# Varying a minibinder against RuvA

An isoleucine at the end of a helix marks this site on RuvA, a subunit of the Holliday junction branch migration complex. In the starting model, two methionines and an asparagine from a 79-residue, three-helix minibinder gathered around that one hydrophobic side chain.

The target sequence was: MYEFISGEVADRTGTAVILDVGGVGYELIAPLGAAFPAKGSRAKVFTHFSVREDHQTLYGFPRREDRDLFRILLRVRGVGPSMALGILSGLSADDLTRAVVQEDLKALTRIKGVGKKTGEQILLDLRDKTALLAAVSGDMATVVTTTPDAPTTSSNVADAVTALISIGYSEKEAAKSVEKAAKDVGEEDLEALVRAAMRA

The starting binder was: GPPASEKDLEDLMGKVTIAKRKAERAATDRERIKFYKEAEGLLKDFLKKYRVSKEMRRNLEQMRRRLLMVIEKLEEETQ

Predicted starting complex, target first:
Amino acid sequence: MYEFISGEVADRTGTAVILDVGGVGYELIAPLGAAFPAKGSRAKVFTHFSVREDHQTLYGFPRREDRDLFRILLRVRGVGPSMALGILSGLSADDLTRAVVQEDLKALTRIKGVGKKTGEQILLDLRDKTALLAAVSGDMATVVTTTPDAPTTSSNVADAVTALISIGYSEKEAAKSVEKAAKDVGEEDLEALVRAAMRA
Amino acid sequence: GPPASEKDLEDLMGKVTIAKRKAERAATDRERIKFYKEAEGLLKDFLKKYRVSKEMRRNLEQMRRRLLMVIEKLEEETQ
């Protein structure tokens, strides 16, 4: 609904910023220690609007990538807004993306409130969203050099590579085997692609 | 049990990958649970029926454990 709100910083608390926009004060719930401008300065705050049966909440972020990462975290089962803010208070977008790509459970469990089970769930659910995470992390050179597909969840090639990695292929071996298999059987049939890649 | 052939592993991974894709595209959490349980069951039955290397067994068991975690979470959220 709201992409961003621009206004004067009227007040800041540990977990909130108040923006004055034409005489309307918007309360924006933010990660602890988020880098908003000082009181009296103008700010552009990227928002996520959460509507519940009994209340409505605006979440605010100094950077678009932080807001986008917050939304990605909300897709993880068992991660609600409070936990997602906690994660973003303890890790940068780049650090979280790196932890997911490298399957670094220890980096996640260092965050207060994130136990081993929740950390494993985050790694599991975000593994299939690595392209989306890369786009959010600001590694634009890598994202720009990849061929943009339809804005859907994942390609058959990415899923086949993940499947091969799951059974012990290195990332390089999996990518090479899947690329070779795609030339033989195409990319349209995921099952055929996985089978062919294991034969390569 | 008998040792798994390369074709047995190929068939397993093809089926598991499709079941996981179906779960990811499912319209409801109950359907998502159904397909994740299908993927977990394929791995469980394969490991019961066949012998595989220690490394492959470890990889397949890790896949099972991750699927069971997702299923448990989904069941808690839908109940």

The isoleucine was RuvA's I167, and its partners on the binder were M13, M56 and N59. The binder's first helix supplied most of the remaining interface: T17 and I18 lay against the target's L190, while E10, D11 and R21 formed salt bridges with the target's R199, R195 and D159, respectively.

Each mutant was made from the best design so far and compared with it. All structures, gains, losses and ties described here were computed, not measured.

1. M13Y gave a poorer predicted binder. The methionine, on the first helix, had rested against RuvA's A163, I167 and M198, whereas the tyrosine mutant could not be placed reliably on the target. A rigid ring with a polar tip may fit this hydrophobic patch less well than a flexible methionine. M13 stayed.

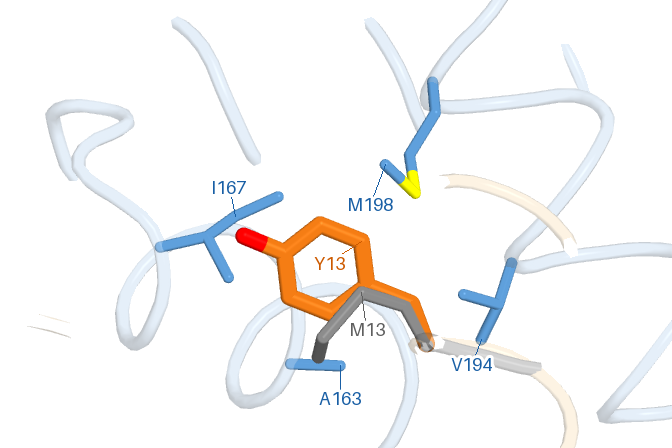
M13Y overlaid on the earlier pose near RuvA's A163, I167, V194 and M198, with the old side chain gray, the new one orange and target residues blue. These views use one predicted model apiece and draw its polar contacts as dashes; the text follows the consensus of the predictions, so the two can differ.

2. R32W, on the second helix, ranked lower and was dropped. The arginine had made no consistent contact with RuvA, and the tryptophan mutant had no dependable binding position. The contacts therefore did not explain the loss.

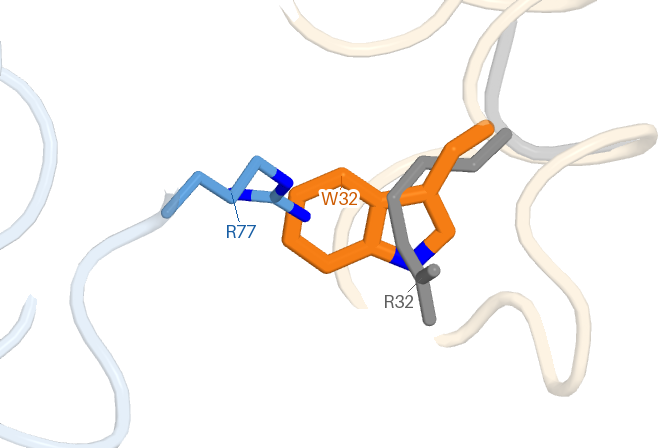
R32W overlaid on the earlier pose, with RuvA's R77.

3. M56Q was expected to reduce affinity. From the third helix, M56 had leaned on the target's I167; with glutamine there, the arrangement of the complex became uncertain. The two side chains are similar in length, so the likely cost was putting a polar amide against a hydrophobic surface. The methionine was kept.

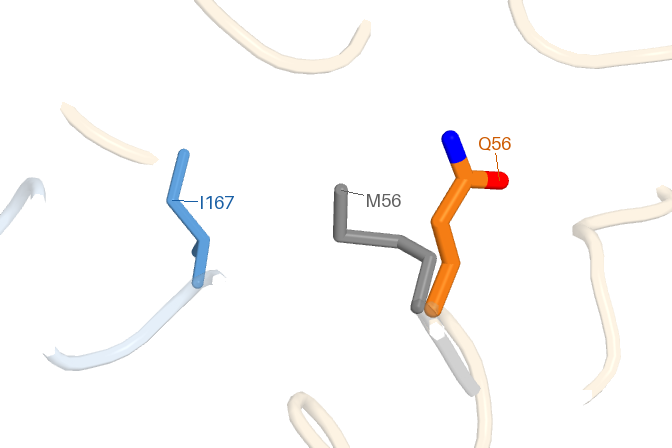
M56Q overlaid on the earlier pose beside RuvA's I167.

4. N59H, one turn along the same helix, was expected to hurt. Asparagine had both touched RuvA's I167 and hydrogen-bonded to its backbone. The histidine mutant yielded no trustworthy model of the complex, perhaps because a bulkier ring could not reproduce that close fit. The starting design remained in front.

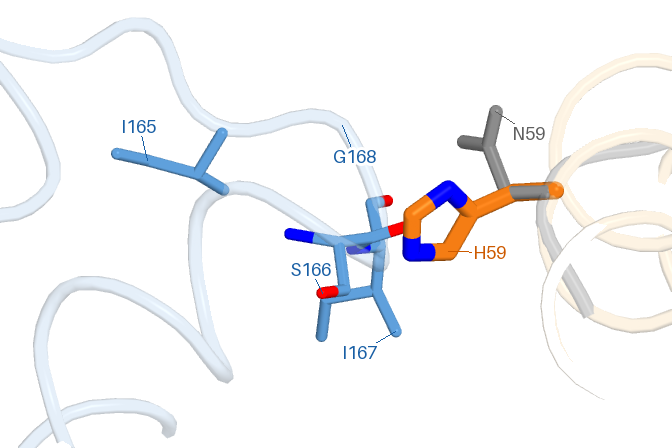
N59H overlaid on the earlier pose, with RuvA's I165, S166, I167 and G168.

5. K73F produced a far better predicted binder. The lysine, late in the third helix, had lacked a stable partner. Phenylalanine nestled among RuvA's R71, I72, R75 and L132, and its backbone hydrogen-bonded to R75. Isoleucine, leucine and the carbon stretches of two arginines offer a plausible seat for an aromatic ring. The binder also shifted, gaining backbone hydrogen bonds from its A26 to the target's R64 and from its D29 to the target's E3, although this brought two acids close together. The benefit may have come from both the ring and the new position. This became the best design so far.

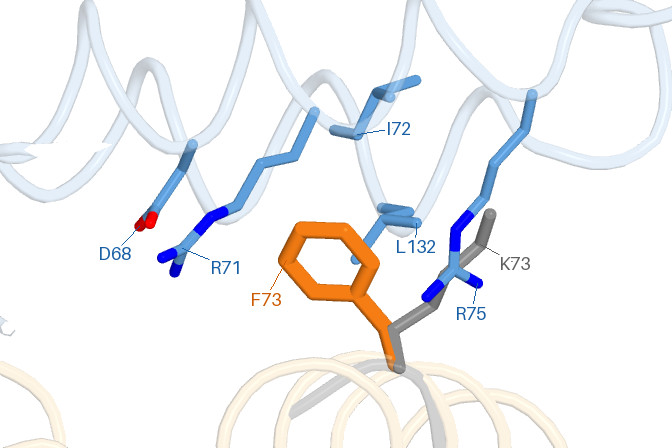
K73F, with the old binder overlaid on the new pose, among RuvA's D68, R71, I72, R75 and L132.

6. D29E left the ranking about where it was. At this second-helix position, both acids touched RuvA's E3 and made a backbone hydrogen bond to it. Aspartate formed salt bridges with the target's R67 and R71, while the longer glutamate paired with R64 and R67. Trading one arginine for another appeared to be an even exchange, and D29 stayed.

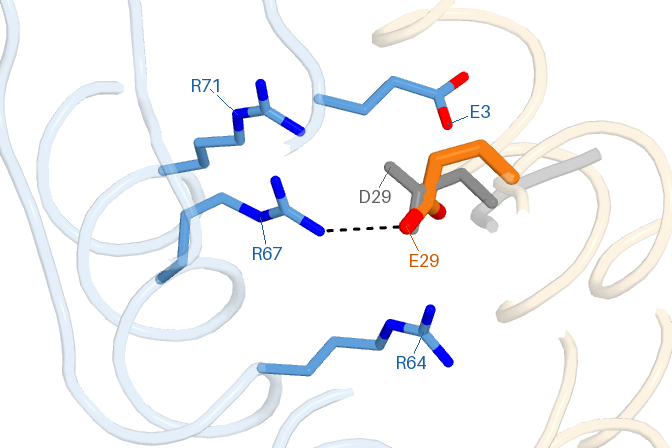
D29E with RuvA's E3, R64, R67 and R71.

7. With I18F, predicted affinity was essentially unchanged. Isoleucine had contacted RuvA's L190 and E191, but phenylalanine kept only E191. Along the first helix, the binder's L9, E10 and T17 picked up contacts with the target's M198, R195 and D159, respectively, while its D11 stopped resting against R195. The ring seemed to redistribute packing without improving it, and was not retained.

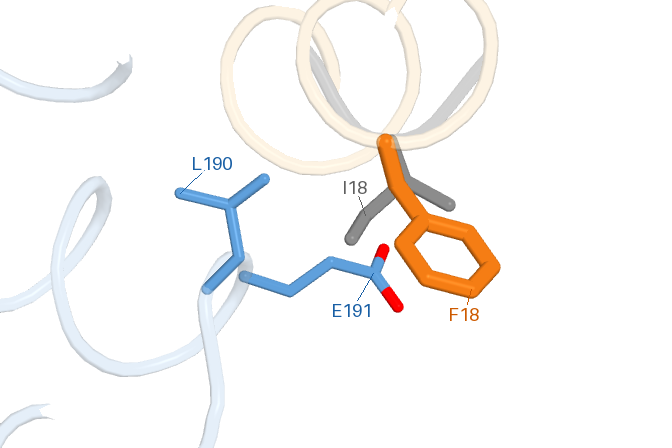
I18F beside RuvA's L190 and E191.

8. M69R ranked about level with the best design so far. The third-helix methionine had lain against RuvA's K129, whereas arginine only grazed the target's A131. Losing the old contact at so little cost suggested that this position carried little of the interface. The mutation was set aside.

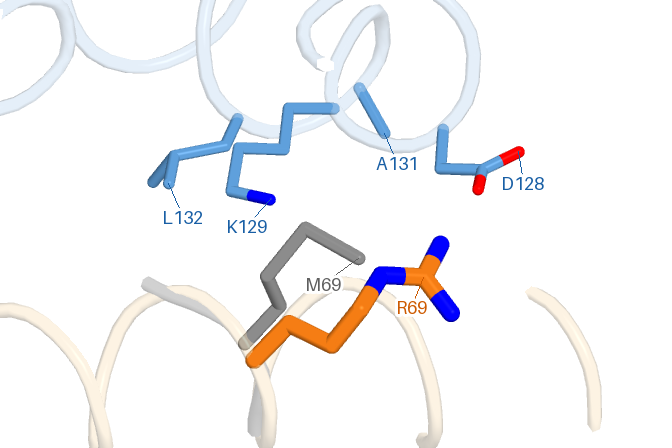
M69R with RuvA's D128, K129, A131 and L132.

9. E24K was expected to enhance affinity. Near the end of the first helix, glutamate had placed its negative charge close to RuvA's D159. Lysine formed a salt bridge with that aspartate and preserved the backbone hydrogen bond to the target's R64. Replacing repulsion with attraction was the likely reason for the gain, and K73F+E24K went forward.

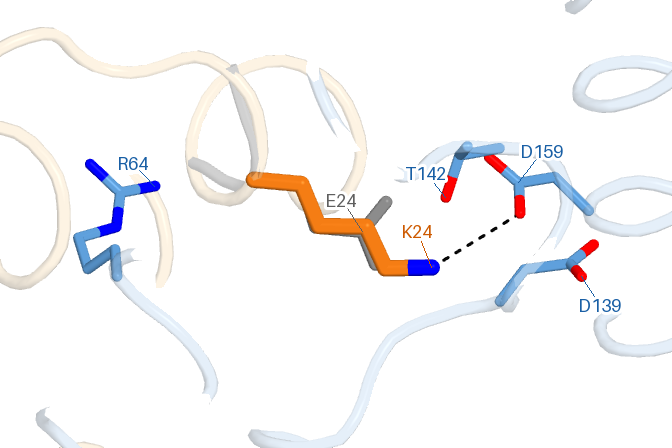
E24K with RuvA's R64, D139, T142 and D159.

10. A27Q was predicted neither to help nor to hurt. In the loop between the first two helices, alanine only brushed RuvA's E3, F4 and R64. Glutamine added the target's K44 to these glancing contacts but made no firm interaction, so its extra reach apparently bought nothing. Alanine remained.

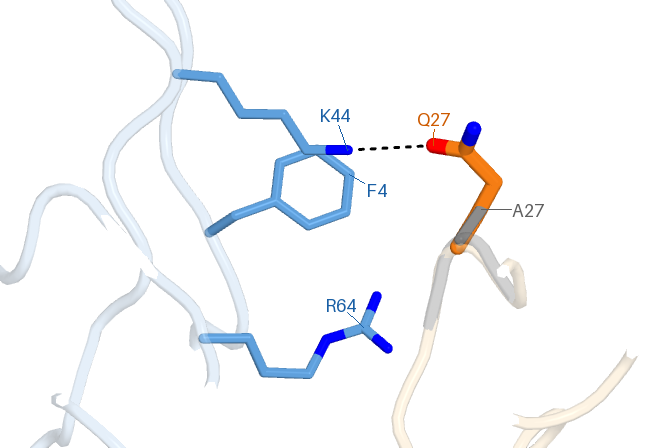
A27Q near RuvA's F4, K44 and R64.

11. A27I made a comparable predicted binder. Isoleucine settled against RuvA's F4, a natural partner for a hydrophobic side chain, and the binder's T28 gained contact with the target's E3. The contacts did not show why this added packing went unrewarded. With small, polar and branched residues all ranking alike, the position looked tolerant, and A27 was kept.

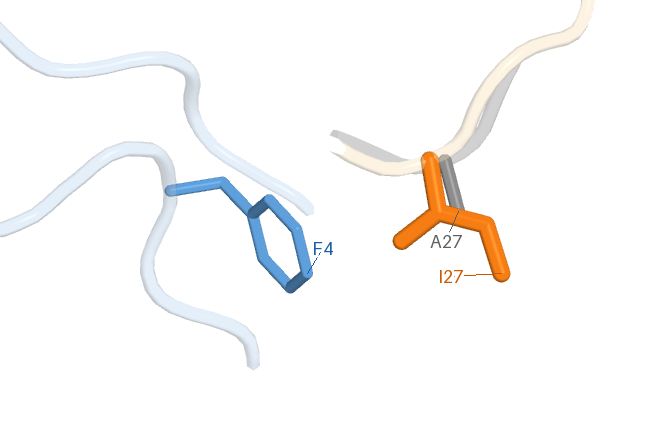
A27I beside RuvA's F4.

12. N59Y ranked far lower and was discarded. Tyrosine touched and hydrogen-bonded to RuvA's S166, giving up the asparagine's hold on I167 and its backbone. The first helix also suffered: the binder's E10 lost both packing and its salt bridge with the target's R199, and its D11 no longer rested against R195. Together with N59H, this suggested that a ring here disturbs a fit suited to a small amide.

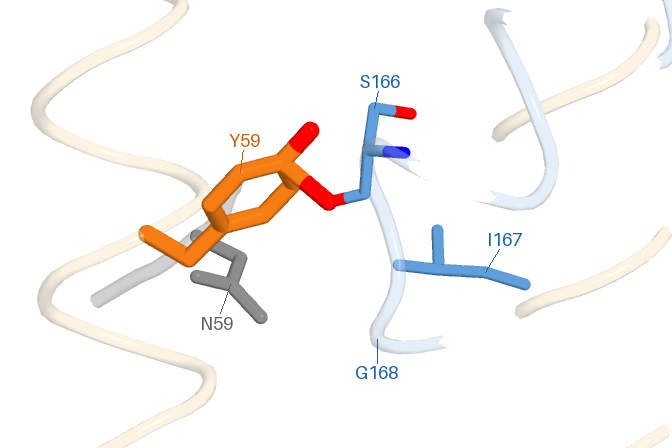
N59Y with RuvA's S166, I167 and G168.

13. R66D yielded a better predicted binder. Both side chains, midway along the third helix, lay against RuvA's A131, and the only added contact was between the binder's M69 and the target's K129. That offered little explanation. An acid may suit this neighborhood better than a base, since the target's K129 was nearby and its R127 had been close to the binder's R66 in the starting pose. K73F+E24K+R66D became the best design so far.

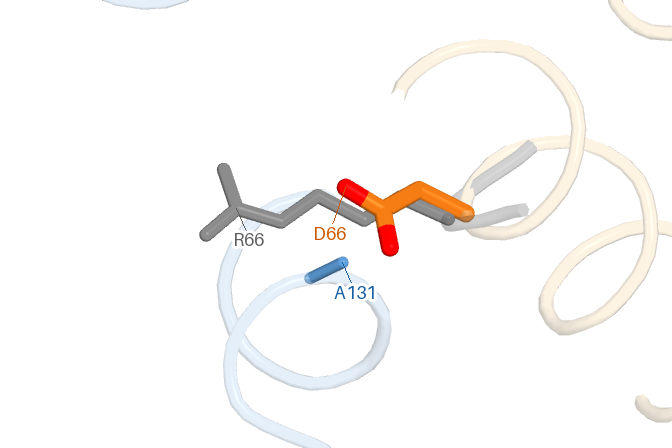
R66D beside RuvA's A131.

14. R32W, now made on the triple mutant, was expected to reduce affinity. In the shifted pose, the arginine lay against RuvA's R64 and formed a salt bridge with D68, despite the nearby positive charges of R64 and R67. Tryptophan contacted the target's R64, A135 and V136 but could not replace that bridge. Elsewhere, the binder's D29 gained a salt bridge to R64 and its M69 reached the target's L132, while its K24 lost the backbone hydrogen bond to R64. The lost polar interactions may have outweighed the additions, and R32 stayed.

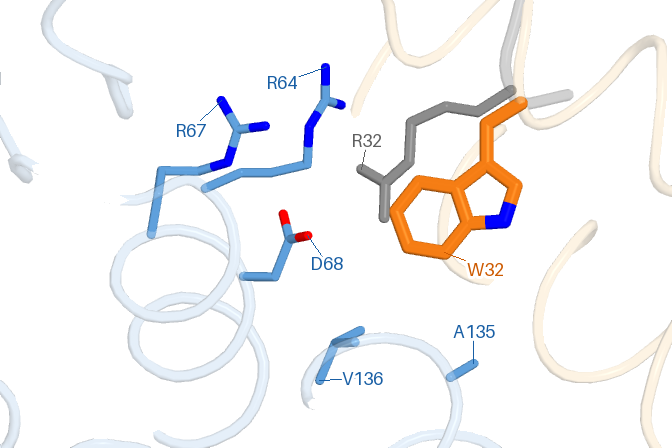
R32W among RuvA's R64, R67, D68, A135 and V136.

15. D29R was a poorer predicted binder. The aspartate's salt bridges with RuvA's R67 and R71 disappeared, as did its contacts with E3, leaving the new arginine close to the like-charged R71. The binder's E77 also lost its bridge to the target's R75. Since glutamate had been tolerated at position 29, negative charge probably mattered more than exact length. The aspartate was retained.

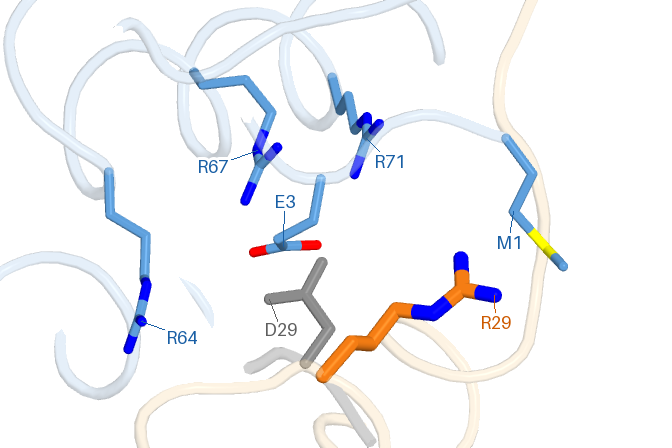
D29R with RuvA's M1, E3, R64, R67 and R71.

16. E6Q made no appreciable difference to the ranking. Early in the first helix, glutamate had had no regular partner, while glutamine hydrogen-bonded to the backbone of RuvA's M198. Such a bond at the edge of an interface may be worth little more than the bonds to water it replaces. The mutation was not carried forward.

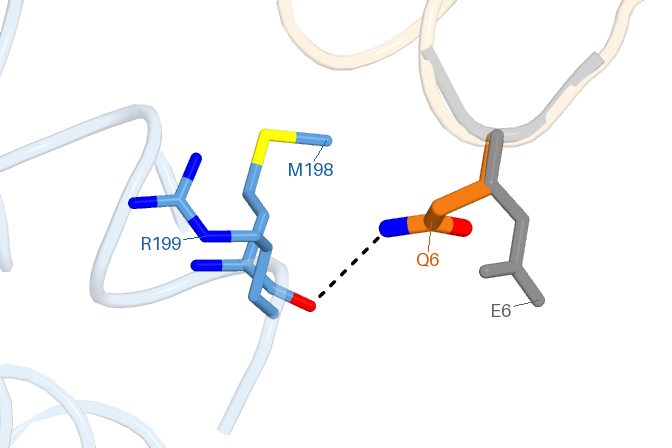
E6Q near RuvA's M198 and R199.

The best design overall was K73F+E24K+R66D, which ranked far higher than the start and had a confidently predicted interface.

Its sequence was: GPPASEKDLEDLMGKVTIAKRKAKRAATDRERIKFYKEAEGLLKDFLKKYRVSKEMRRNLEQMRRDLLMVIEFLEEETQ

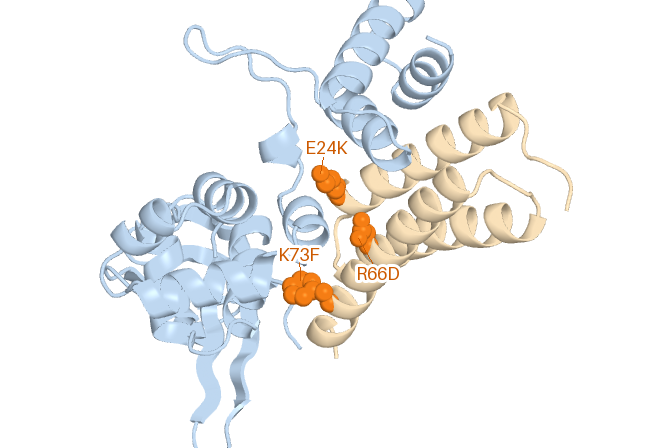
The whole final complex, with RuvA pale blue, the binder pale orange and the side chains of K24, D66 and F73 as orange spheres.

The predictions favored a binder that covered two hydrophobic patches on RuvA. Around the target's I167, they preferred flexible, nonpolar methionines at binder positions 13 and 56, with a small asparagine at 59 to reach the target's backbone. At the patch formed by RuvA's I72 and L132, they favored phenylalanine at binder position 73, the mutation with the largest predicted gain.

Around those patches, the models favored matched charges: an acid at binder position 29 facing RuvA's R67 and R71, arginine at 32 facing its D68, and aspartate over arginine at 66. Lysine was preferred at binder position 24, although its salt bridge to the target's D159 was absent from the final model, so removing the acid may have been what counted. The binder's E10, D11, R21, R25, E76 and E77 made further salt bridges, but were never varied.

The changes to avoid, by these predictions, were a ring at binder position 59, tyrosine at 13, a polar amide at 56, tryptophan at 32 and a positive charge at 29. Positions 6, 18, 27 and 69 accepted the substitutions tried without a clear predicted benefit, even when a new contact appeared.